Client: The target is an HK97 gp10 family phage protein from Xanthobacter tagetidis: MVGARRLVSPAVQRAMIETLGQAGDKTRTAVRRALWRQTAAKKYGTIVAATRSYILPAVLEYRIEAKGKGLPIEEFKGLRVTRRGVAAAPWNSARTFKRSFANGGYRARLGSARFPVRRLFGPSMPKELIKDQSAETFERTGAAEVAAILPRRVGRLMP

The starting design is a 63-residue minibinder: MSEEKRRRIEKLVKELIEENKDKPSTYLPFEIKINKDGTVLFSAKPSPEFKEFMEEIDEILKE

The predicted pose of the binder on its target:
């Protein structure tokens, strides 16, 4: 209803959409880097694959979405097999998992019996995106990028 | 369209951003939402301040 067409000229709406794209994409890069540090994932590409961004022009909205469940523990730094079990440092917090072992993957027994077992997992990107340094970076960098870009884009509407 | 109008628009935008820089839930002229489903976004659509901002720019452009 508060559609840009009724309230503003097409040129102003285009400037807003362009600001969203430019500021949003720069913010996304900063957020992805923060996520990478926050989760201790081995590869930055894992973060890129788990996140996507897009604009909804009709409502002047920029989104970053994360998808997926907790990633297998081998995706995170510090993975090693020790005599006490499988060690890894998801969230940059080193630990050794109880009753864990490497056998066709990284697993742990649920109790003292040989079975059942479960696969070892670390951080979930949807949960991590919305908290801690990732969320803080989204807020801070997004505000800074909009402040830097918007005045120039709107000022250039003049012929 | 004159250089004067361009300067006025740039000044208006910068002033509005400065007035609202300490409001943590907004990227002026945008709002922030962080959803439990794993989405973060900024959006302009429901804010009265955004509507006023857009109207002021449009009025300058129509002069």
């Amino acid at each position: 209803m508060v559609g840009a067409r009724r309230l503003v000229s097409p040129a102003v709406q285009r400037a807003m959409i362009e600001t969203l794209g430019q500021a949003g994409d720069k913010t996304r890069t900063a957020v992805r880097r923060a996520l990478w540090r926050q989760t201790a994932a081995k590869k930055y590409g894992t973060i890129v694959a788990a996140t996507r961004s897009y604009i909804l022009p009709a409502v002047l909205e920029y989104r970053i979405e994360a998808k997926g469940k907790g990633l297998p523990i081998e995706e995170f730094k510090g993975l090693r097999v020790t005599r006490r079990g499988v060690a890894a440092a998801p969230w940059n917090s080193a630990r050794t998992f109880k009753r864990s072992f490497a056998n066709g993957g990284y697993r742990a027994r649920l109790g003292s019996a040989r079975f059942p077992v479960r696969r070892l997992f670390g951080p979930s990107m949807p949960k991590e995106l919305i908290k801690d340094q990732s969320a803080e970076t989204f807020e801070r960098t997004g505000a800074a990028e909009v402040a830097a870009i918007l005045p120039r884009r709107v000022g250039r509407l003049m012929p | 369209m004159s250089e004067e109008k361009r300067r006025r628009i740039e000044k208006l935008v910068k002033e509005l951003i400065e007035e609202n820089k300490d409001k943590p839930s907004t990227y002026l002229p945008f709002e922030i939402k962080i959803n439990k489903d794993g989405t973060v976004l900024f959006s302009a659509k429901p804010s009265p301040e955004f509507k006023e901002f857009m109207e002021e720019i449009d009025e300058i452009l129509k002069e």

Where does it sit?

Consultant: Its second strand pairs with the target strand around Tyr62 and Ile64. Its first helix lies along target Ala147 to Met158, and its second covers target Val8, Val12 and Met16. The structures and binding effects are all computed, and would need confirming by experiment. Substituted residues are the binder's, and those they touch are the target's.

Client: What about leucine in place of loop residue Tyr27 and methionine in place of Phe50, in the second helix?

Consultant: Tyr27 lies across Phe138 to Val146, with backbone hydrogen bonds, while Phe50 grazes Met16 and Leu60. Predicted binding is essentially unchanged. Leu27 touches only Ala143 and Met50 rests on Met16, so a loss and a gain may cancel. The start remains the working design.

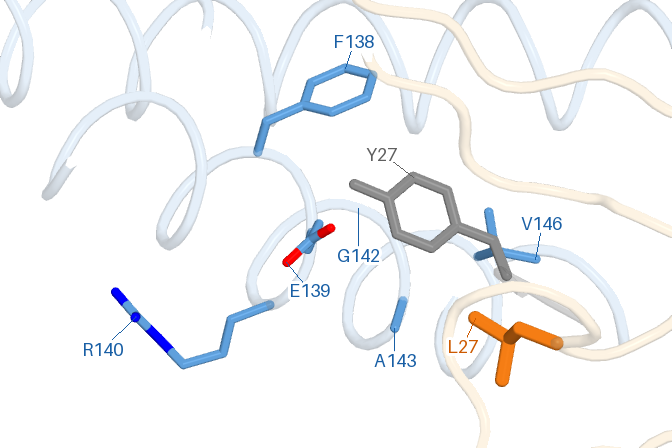
Leucine in place of Tyr27 near Phe138, Ala143 and Val146, with the old side chain gray, the new orange and target residues blue. Dashes in these pictures mark polar contacts in a single prediction; the text follows the consensus of the predictions, so the two can differ.

Client: And leucine in place of Glu55 with methionine in place of Leu61, both in the second helix?

Consultant: Glu55 brushes Leu7, and Leu61 touches Met158. The pair comes out level in the prediction and is dropped. Leu55 reaches target Arg6 and Val8, and Met61 adds Leu157, but these contacts may be too peripheral to matter.

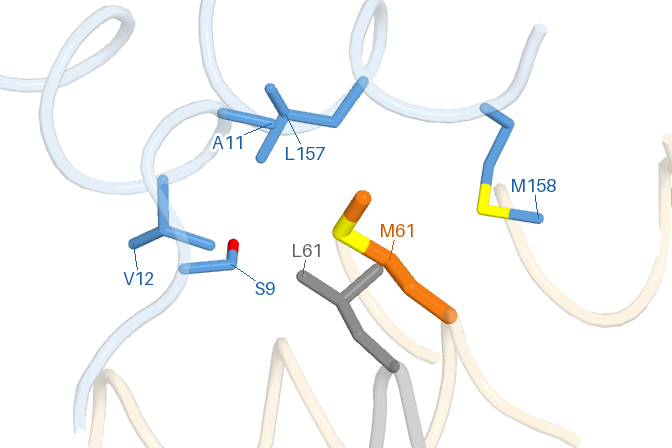
Methionine in place of Leu61, near target Leu157 and Met158.

Client: On the second strand, isoleucine in place of Leu41 and arginine in place of Phe42?

Consultant: Leu41 lies on Glu61 and Arg63. Phe42 sits against Leu20, Gly24 and Phe138, pairing its backbone with Tyr62. This version is predicted to bind far better and becomes the working design. The pose shifts: Ile41 covers Arg63 and Glu65, while Arg42 pairs with Ile64, runs along Leu129, Ala135 and Phe138, and forms a salt bridge with Glu139. A greasy stem with a charged tip plausibly suits that spot, though neither substitution is tested alone.

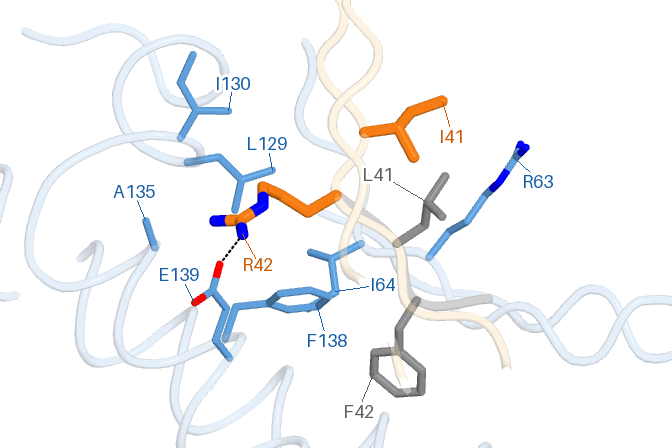
Isoleucine in place of Leu41 and arginine in place of Phe42, near target Arg63, Ile64 and Glu139, with the old binder overlaid on the new pose.

Client: In the loops, asparagine in place of Tyr27 and serine in place of Pro46?

Consultant: Tyr27 now touches Val146, and Pro46 touches Leu60. Together they are predicted to diminish binding sharply. Asn27 finds no steady partner, while Ser46 keeps Leu60. Lost hydrophobic cover or a looser loop could be responsible.

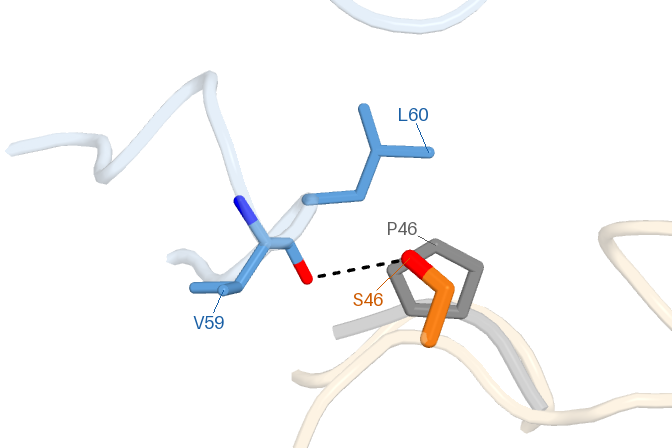
Serine in place of Pro46, near target Val59 and Leu60, with the old binder overlaid on the new pose.

Client: Alanine in place of Ile17, in the first helix, and leucine in place of Arg42?

Consultant: Ile17 rests on Ala147 and Pro151, and Arg42 bridges to Glu139. The pair comes out far behind in the prediction. Ala17 loses contact, and the pose shifts, with Leu42 pairing with Tyr62 and touching Leu20 and Val146. Both losses probably contribute.

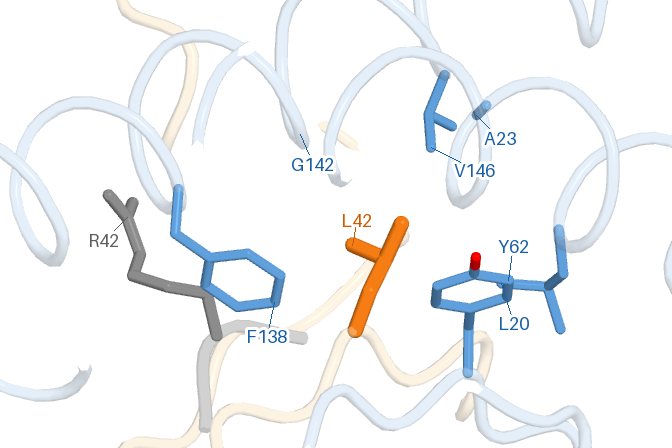
Leucine in place of Arg42, near target Leu20, Tyr62 and Val146, with the old binder overlaid on the new pose.

Client: What of tryptophan in place of both Thr39 and Arg42?

Consultant: Thr39, on the second strand, touches Glu65 and Lys67, while Arg42 has its salt bridge. This design is inferior by the score. Trp39 adds Arg52 and Ala66, and Trp42 covers Leu129, Ile130, Ala135 and Phe138. The extra packing apparently cannot replace the charge pair.

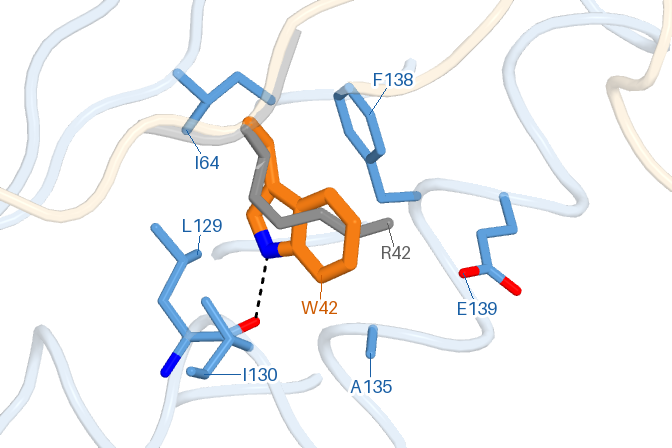
Tryptophan in place of Arg42, near target Leu129, Ile130 and Phe138.

Client: Tyrosine in place of Ile17 and alanine in place of Leu61?

Consultant: Ile17 covers Ala147 and Pro151, and Leu61 now meets Leu157. The result is predicted to bind much worse. Tyr17 trades Pro151 for Ala144, and Ala61 touches Met158 instead. The ring may fit poorly, and alanine may be too short.

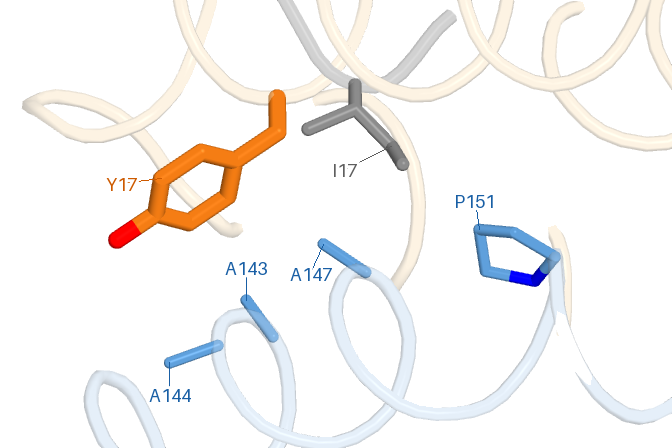
Tyrosine in place of Ile17, near target Ala144, Ala147 and Pro151.

Client: Isoleucine in place of Arg6, in the first helix, with histidine in place of Gly38?

Consultant: Binder Arg6 lies against Met158 and hydrogen-bonds to the Pro159 backbone. Gly38, opening the second strand, skims Pro126. The variant falls far behind in the prediction. No reliable pose emerges, so contacts cannot explain why.

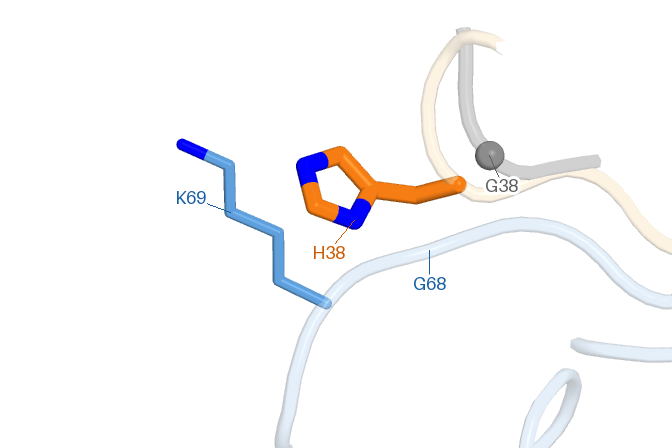
Histidine in place of Gly38, near target Gly68 and Lys69.

Client: How about tyrosine in place of Asn20?

Consultant: Asn20, late in the first helix, has no lasting target contact. The substitution is predicted to boost binding and joins the working design. Tyr20 spreads over Ala143, Val146 and Ala147, whose small nonpolar side chains likely leave room for a ring. Binder Tyr27 gives up Val146, but as the only change, Tyr20 earns the credit.

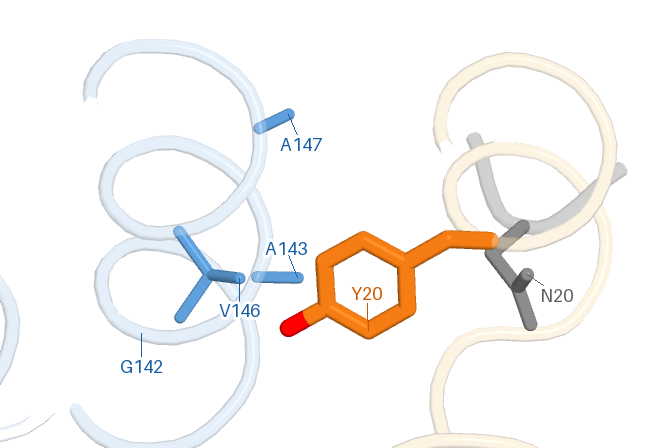
Tyrosine in place of Asn20, near target Ala143, Val146 and Ala147.

Client: Valine in place of Ile17 and proline in place of Ile41?

Consultant: Ile17 now reaches Ala147, Leu150 and Pro151, and Ile41 spans Arg63 and Glu65. These are predicted to diminish binding greatly. The pose shifts, Val17 loses Leu150, and Pro41 loses Glu65. Proline has no backbone amide hydrogen and may distort the strand, though valine could share the blame.

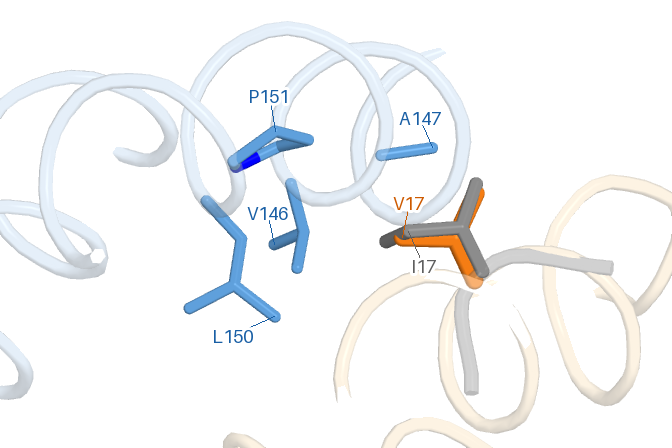
Valine in place of Ile17, near target Ala147, Leu150 and Pro151.

Client: And valine in place of Ile41, alone?

Consultant: Ile41 lies over Arg63 and Glu65. The score shows no real difference, so isoleucine stays. Val41 keeps both partners, suggesting that either branched, strand-friendly side chain serves.

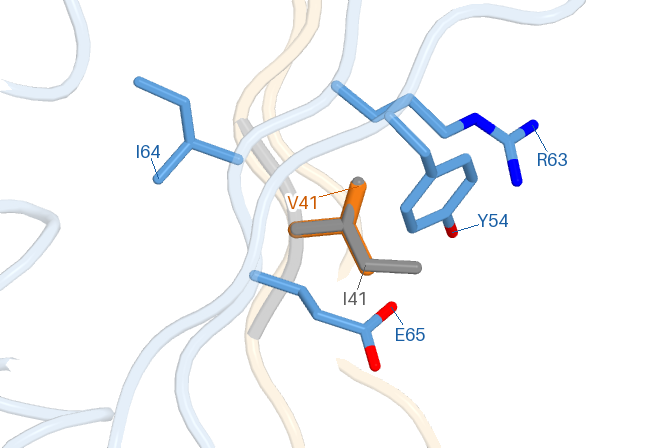
Valine in place of Ile41, near target Arg63 and Glu65.

Client: Isoleucine in place of loop residue Pro24, and lysine in place of Arg42?

Consultant: Pro24 grazes Ala143. Arg42, besides its salt bridge, now hydrogen-bonds to the Ala135 backbone. The pair is far inferior by the score. Ile24 settles on Ala143, while Lys42 bonds to Ser134 and the Leu129 backbone but misses Glu139. Positive charge alone may not suffice, or the loop may need proline.

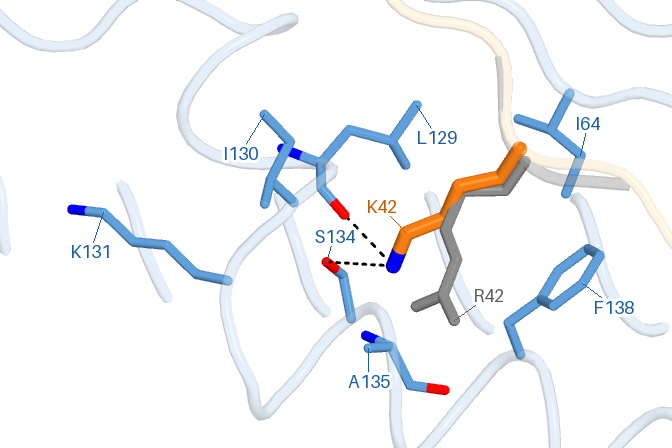
Lysine in place of Arg42, near target Leu129, Ser134 and Ala135.

Client: Isoleucine in place of Val40 with alanine in place of Arg42?

Consultant: Val40 pairs with Ala66 and touches Pro126, and Arg42 reaches from Leu129 to Glu139. This one is predicted to bind worse. Ile40 adds Leu129 and Ile130, but Ala42 keeps only Leu129 and the Ile64 pairing. The larger neighbor seems unable to compensate.

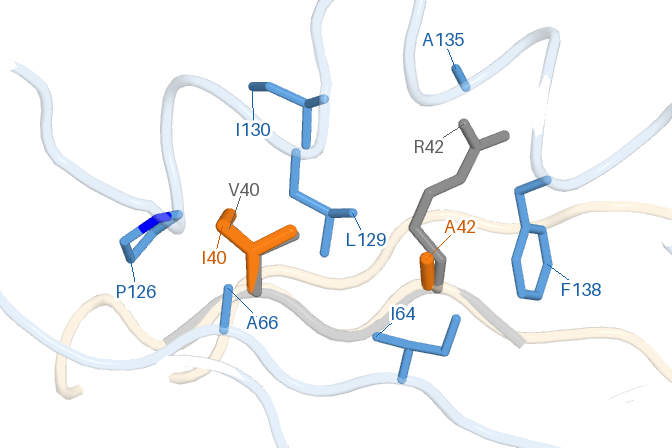
Isoleucine in place of Val40 and alanine in place of Arg42, near target Pro126, Leu129 and Ile130.

Client: Methionine in place of Lys45?

Consultant: Lys45, just past the second strand, leans on Glu61. Predicted binding holds steady, and lysine stays. Met45 makes the same contact, so the charge there seems unimportant.

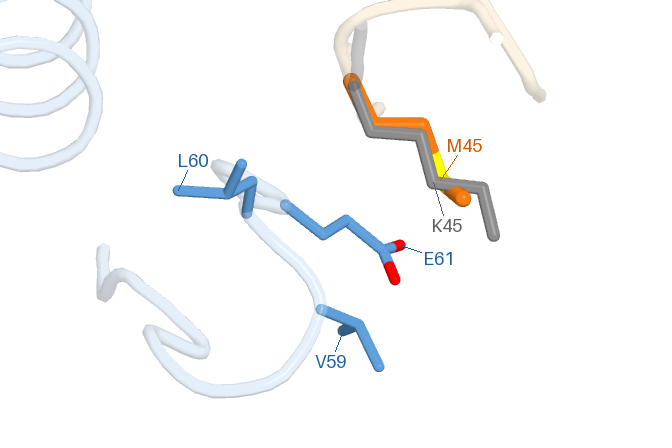
Methionine in place of Lys45, near target Leu60 and Glu61.

Client: Methionine in place of Ile9, in the first helix, and isoleucine in place of Pro24?

Consultant: Ile9 touches Met158, and Pro24 only brushes Ala143. They come out a long way behind in the prediction. Met9 loses contact, while Ile24 covers Ala143 and Val146. In both trials with Ile24, binder Tyr20 loses a contact, hinting at crowding, though each includes another substitution.

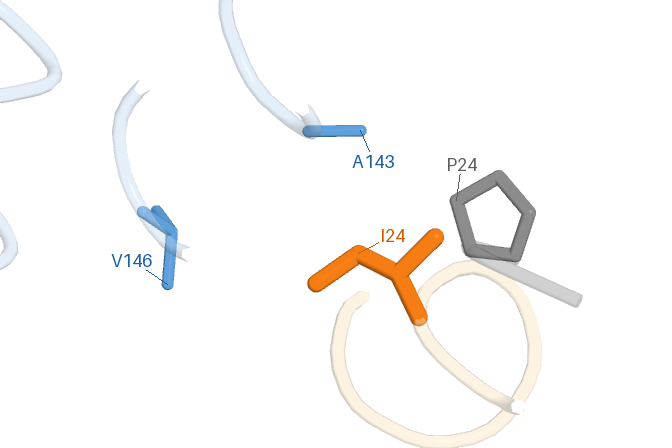
Isoleucine in place of Pro24, near target Ala143 and Val146.

Client: Leucine in place of both Met1 and Arg42?

Consultant: Met1, at the binder's tip, touches Met158, and Arg42 holds Ile64 and Glu139. The design is predicted to bind far worse. Leu1 moves to Pro159, and Leu42 again pairs with Tyr62 in a shifted pose. The repeat suggests that leucine at 42 favors the earlier strand alignment.

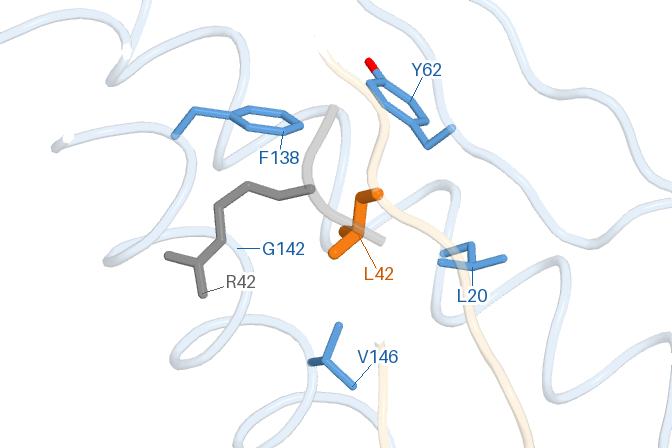
Leucine in place of Arg42, near target Leu20, Tyr62 and Gly142, with the old binder overlaid on the new pose.

Client: Phenylalanine in place of Arg42 and asparagine in place of Ser43?

Consultant: Arg42 binds up Ala135 and Glu139 in its polar contacts, and Ser43 hydrogen-bonds to Glu61. The pair is predicted to diminish binding. Asn43 keeps that bond, and Phe42 retains the Ile64 pairing and most of the packing. So this alignment can exist without arginine, and the missing polar contacts are the likelier cost.

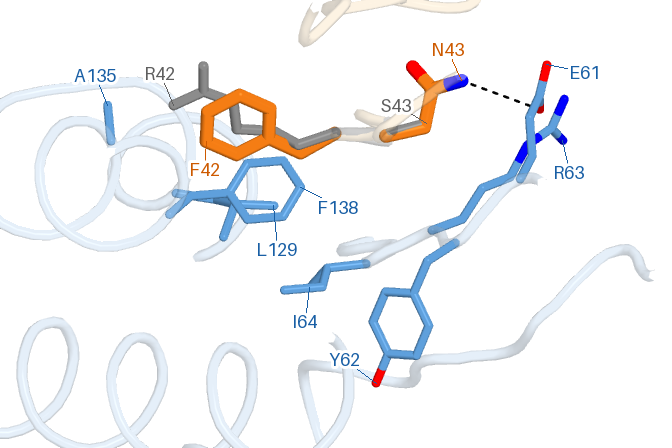
Phenylalanine in place of Arg42 and asparagine in place of Ser43, near target Glu61, Ile64 and Phe138.

Client: Tyrosine in place of Phe30 and proline in place of Asp58?

Consultant: Phe30, on the first strand, covers Phe138 and Glu139. Asp58, in the second helix, hydrogen-bonds to Ser9 and touches Val8 and Val12. The prediction is about even, so neither is kept. Tyr30 gains a bond to the Glu139 backbone, perhaps offsetting Pro58, which retains only Val12.

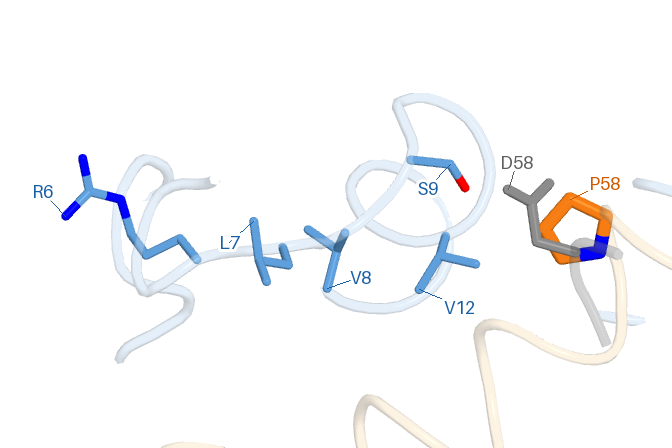
Proline in place of Asp58, near target Val8, Ser9 and Val12.

Client: Serine in place of Phe30 and tryptophan in place of Ile32?

Consultant: Phe30 rests on Phe138 and Glu139, and its strand neighbor Ile32 touches Ile130. This pair comes out ahead in the prediction and is kept. Ser30 hydrogen-bonds to Glu139 while still touching Phe138, and Trp32 lies on Ile130. A small polar group by the acid and a broad ring on the nonpolar residue may complement each other, but their shares cannot be separated.

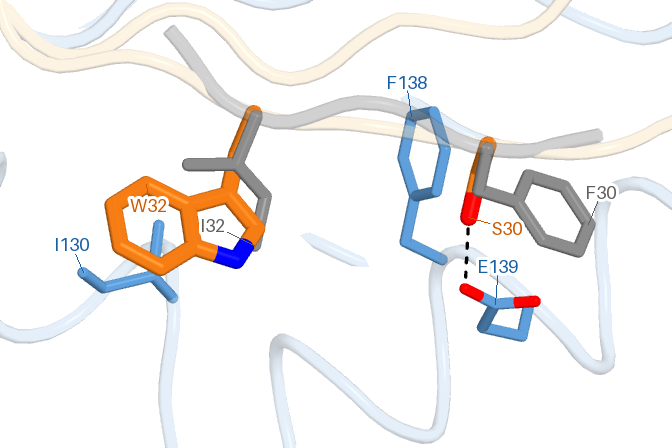
Serine in place of Phe30 and tryptophan in place of Ile32, near target Ile130, Phe138 and Glu139.

Client: Which design is best overall?

Consultant: That one, carrying Tyr20, Ser30, Trp32, Ile41 and Arg42. It is predicted to bind far better than the start, with a confidently modelled interface: MSEEKRRRIEKLVKELIEEYKDKPSTYLPSEWKINKDGTVIRSAKPSPEFKEFMEEIDEILKE

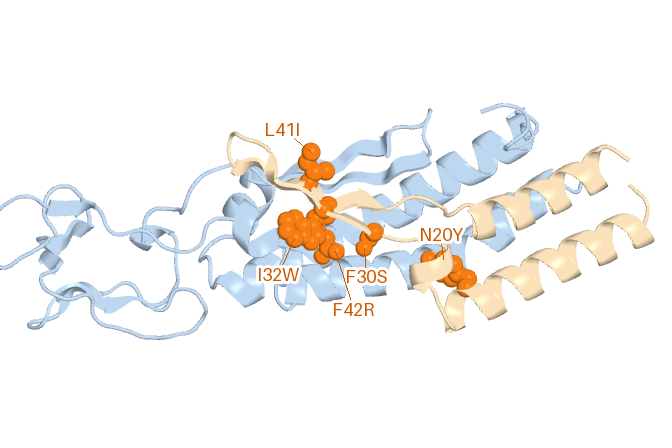
The final complex, with the target pale blue, the binder pale orange and side chains that differ from the start as orange spheres.

Client: So what does this target want from a binder?

Consultant: The predictions favor a strand whose positions 40, 42 and 44 pair with target Ala66, Ile64 and Tyr62. They prefer isoleucine or valine at 41 and arginine at 42, lying along target Leu129 and Phe138 to reach Glu139. Every replacement for that arginine falls behind, though always alongside another substitution.

They also favor tyrosine at 20 over target Ala143 to Ala147, isoleucine at 17 against target Pro151, and serine at 30 together with tryptophan at 32. Position 45 appears tolerant. On evidence from paired substitutions, they argue against leucine at 42, proline at 41, isoleucine at 24, and disturbing binder Arg6 or Ile9 beside target Met158.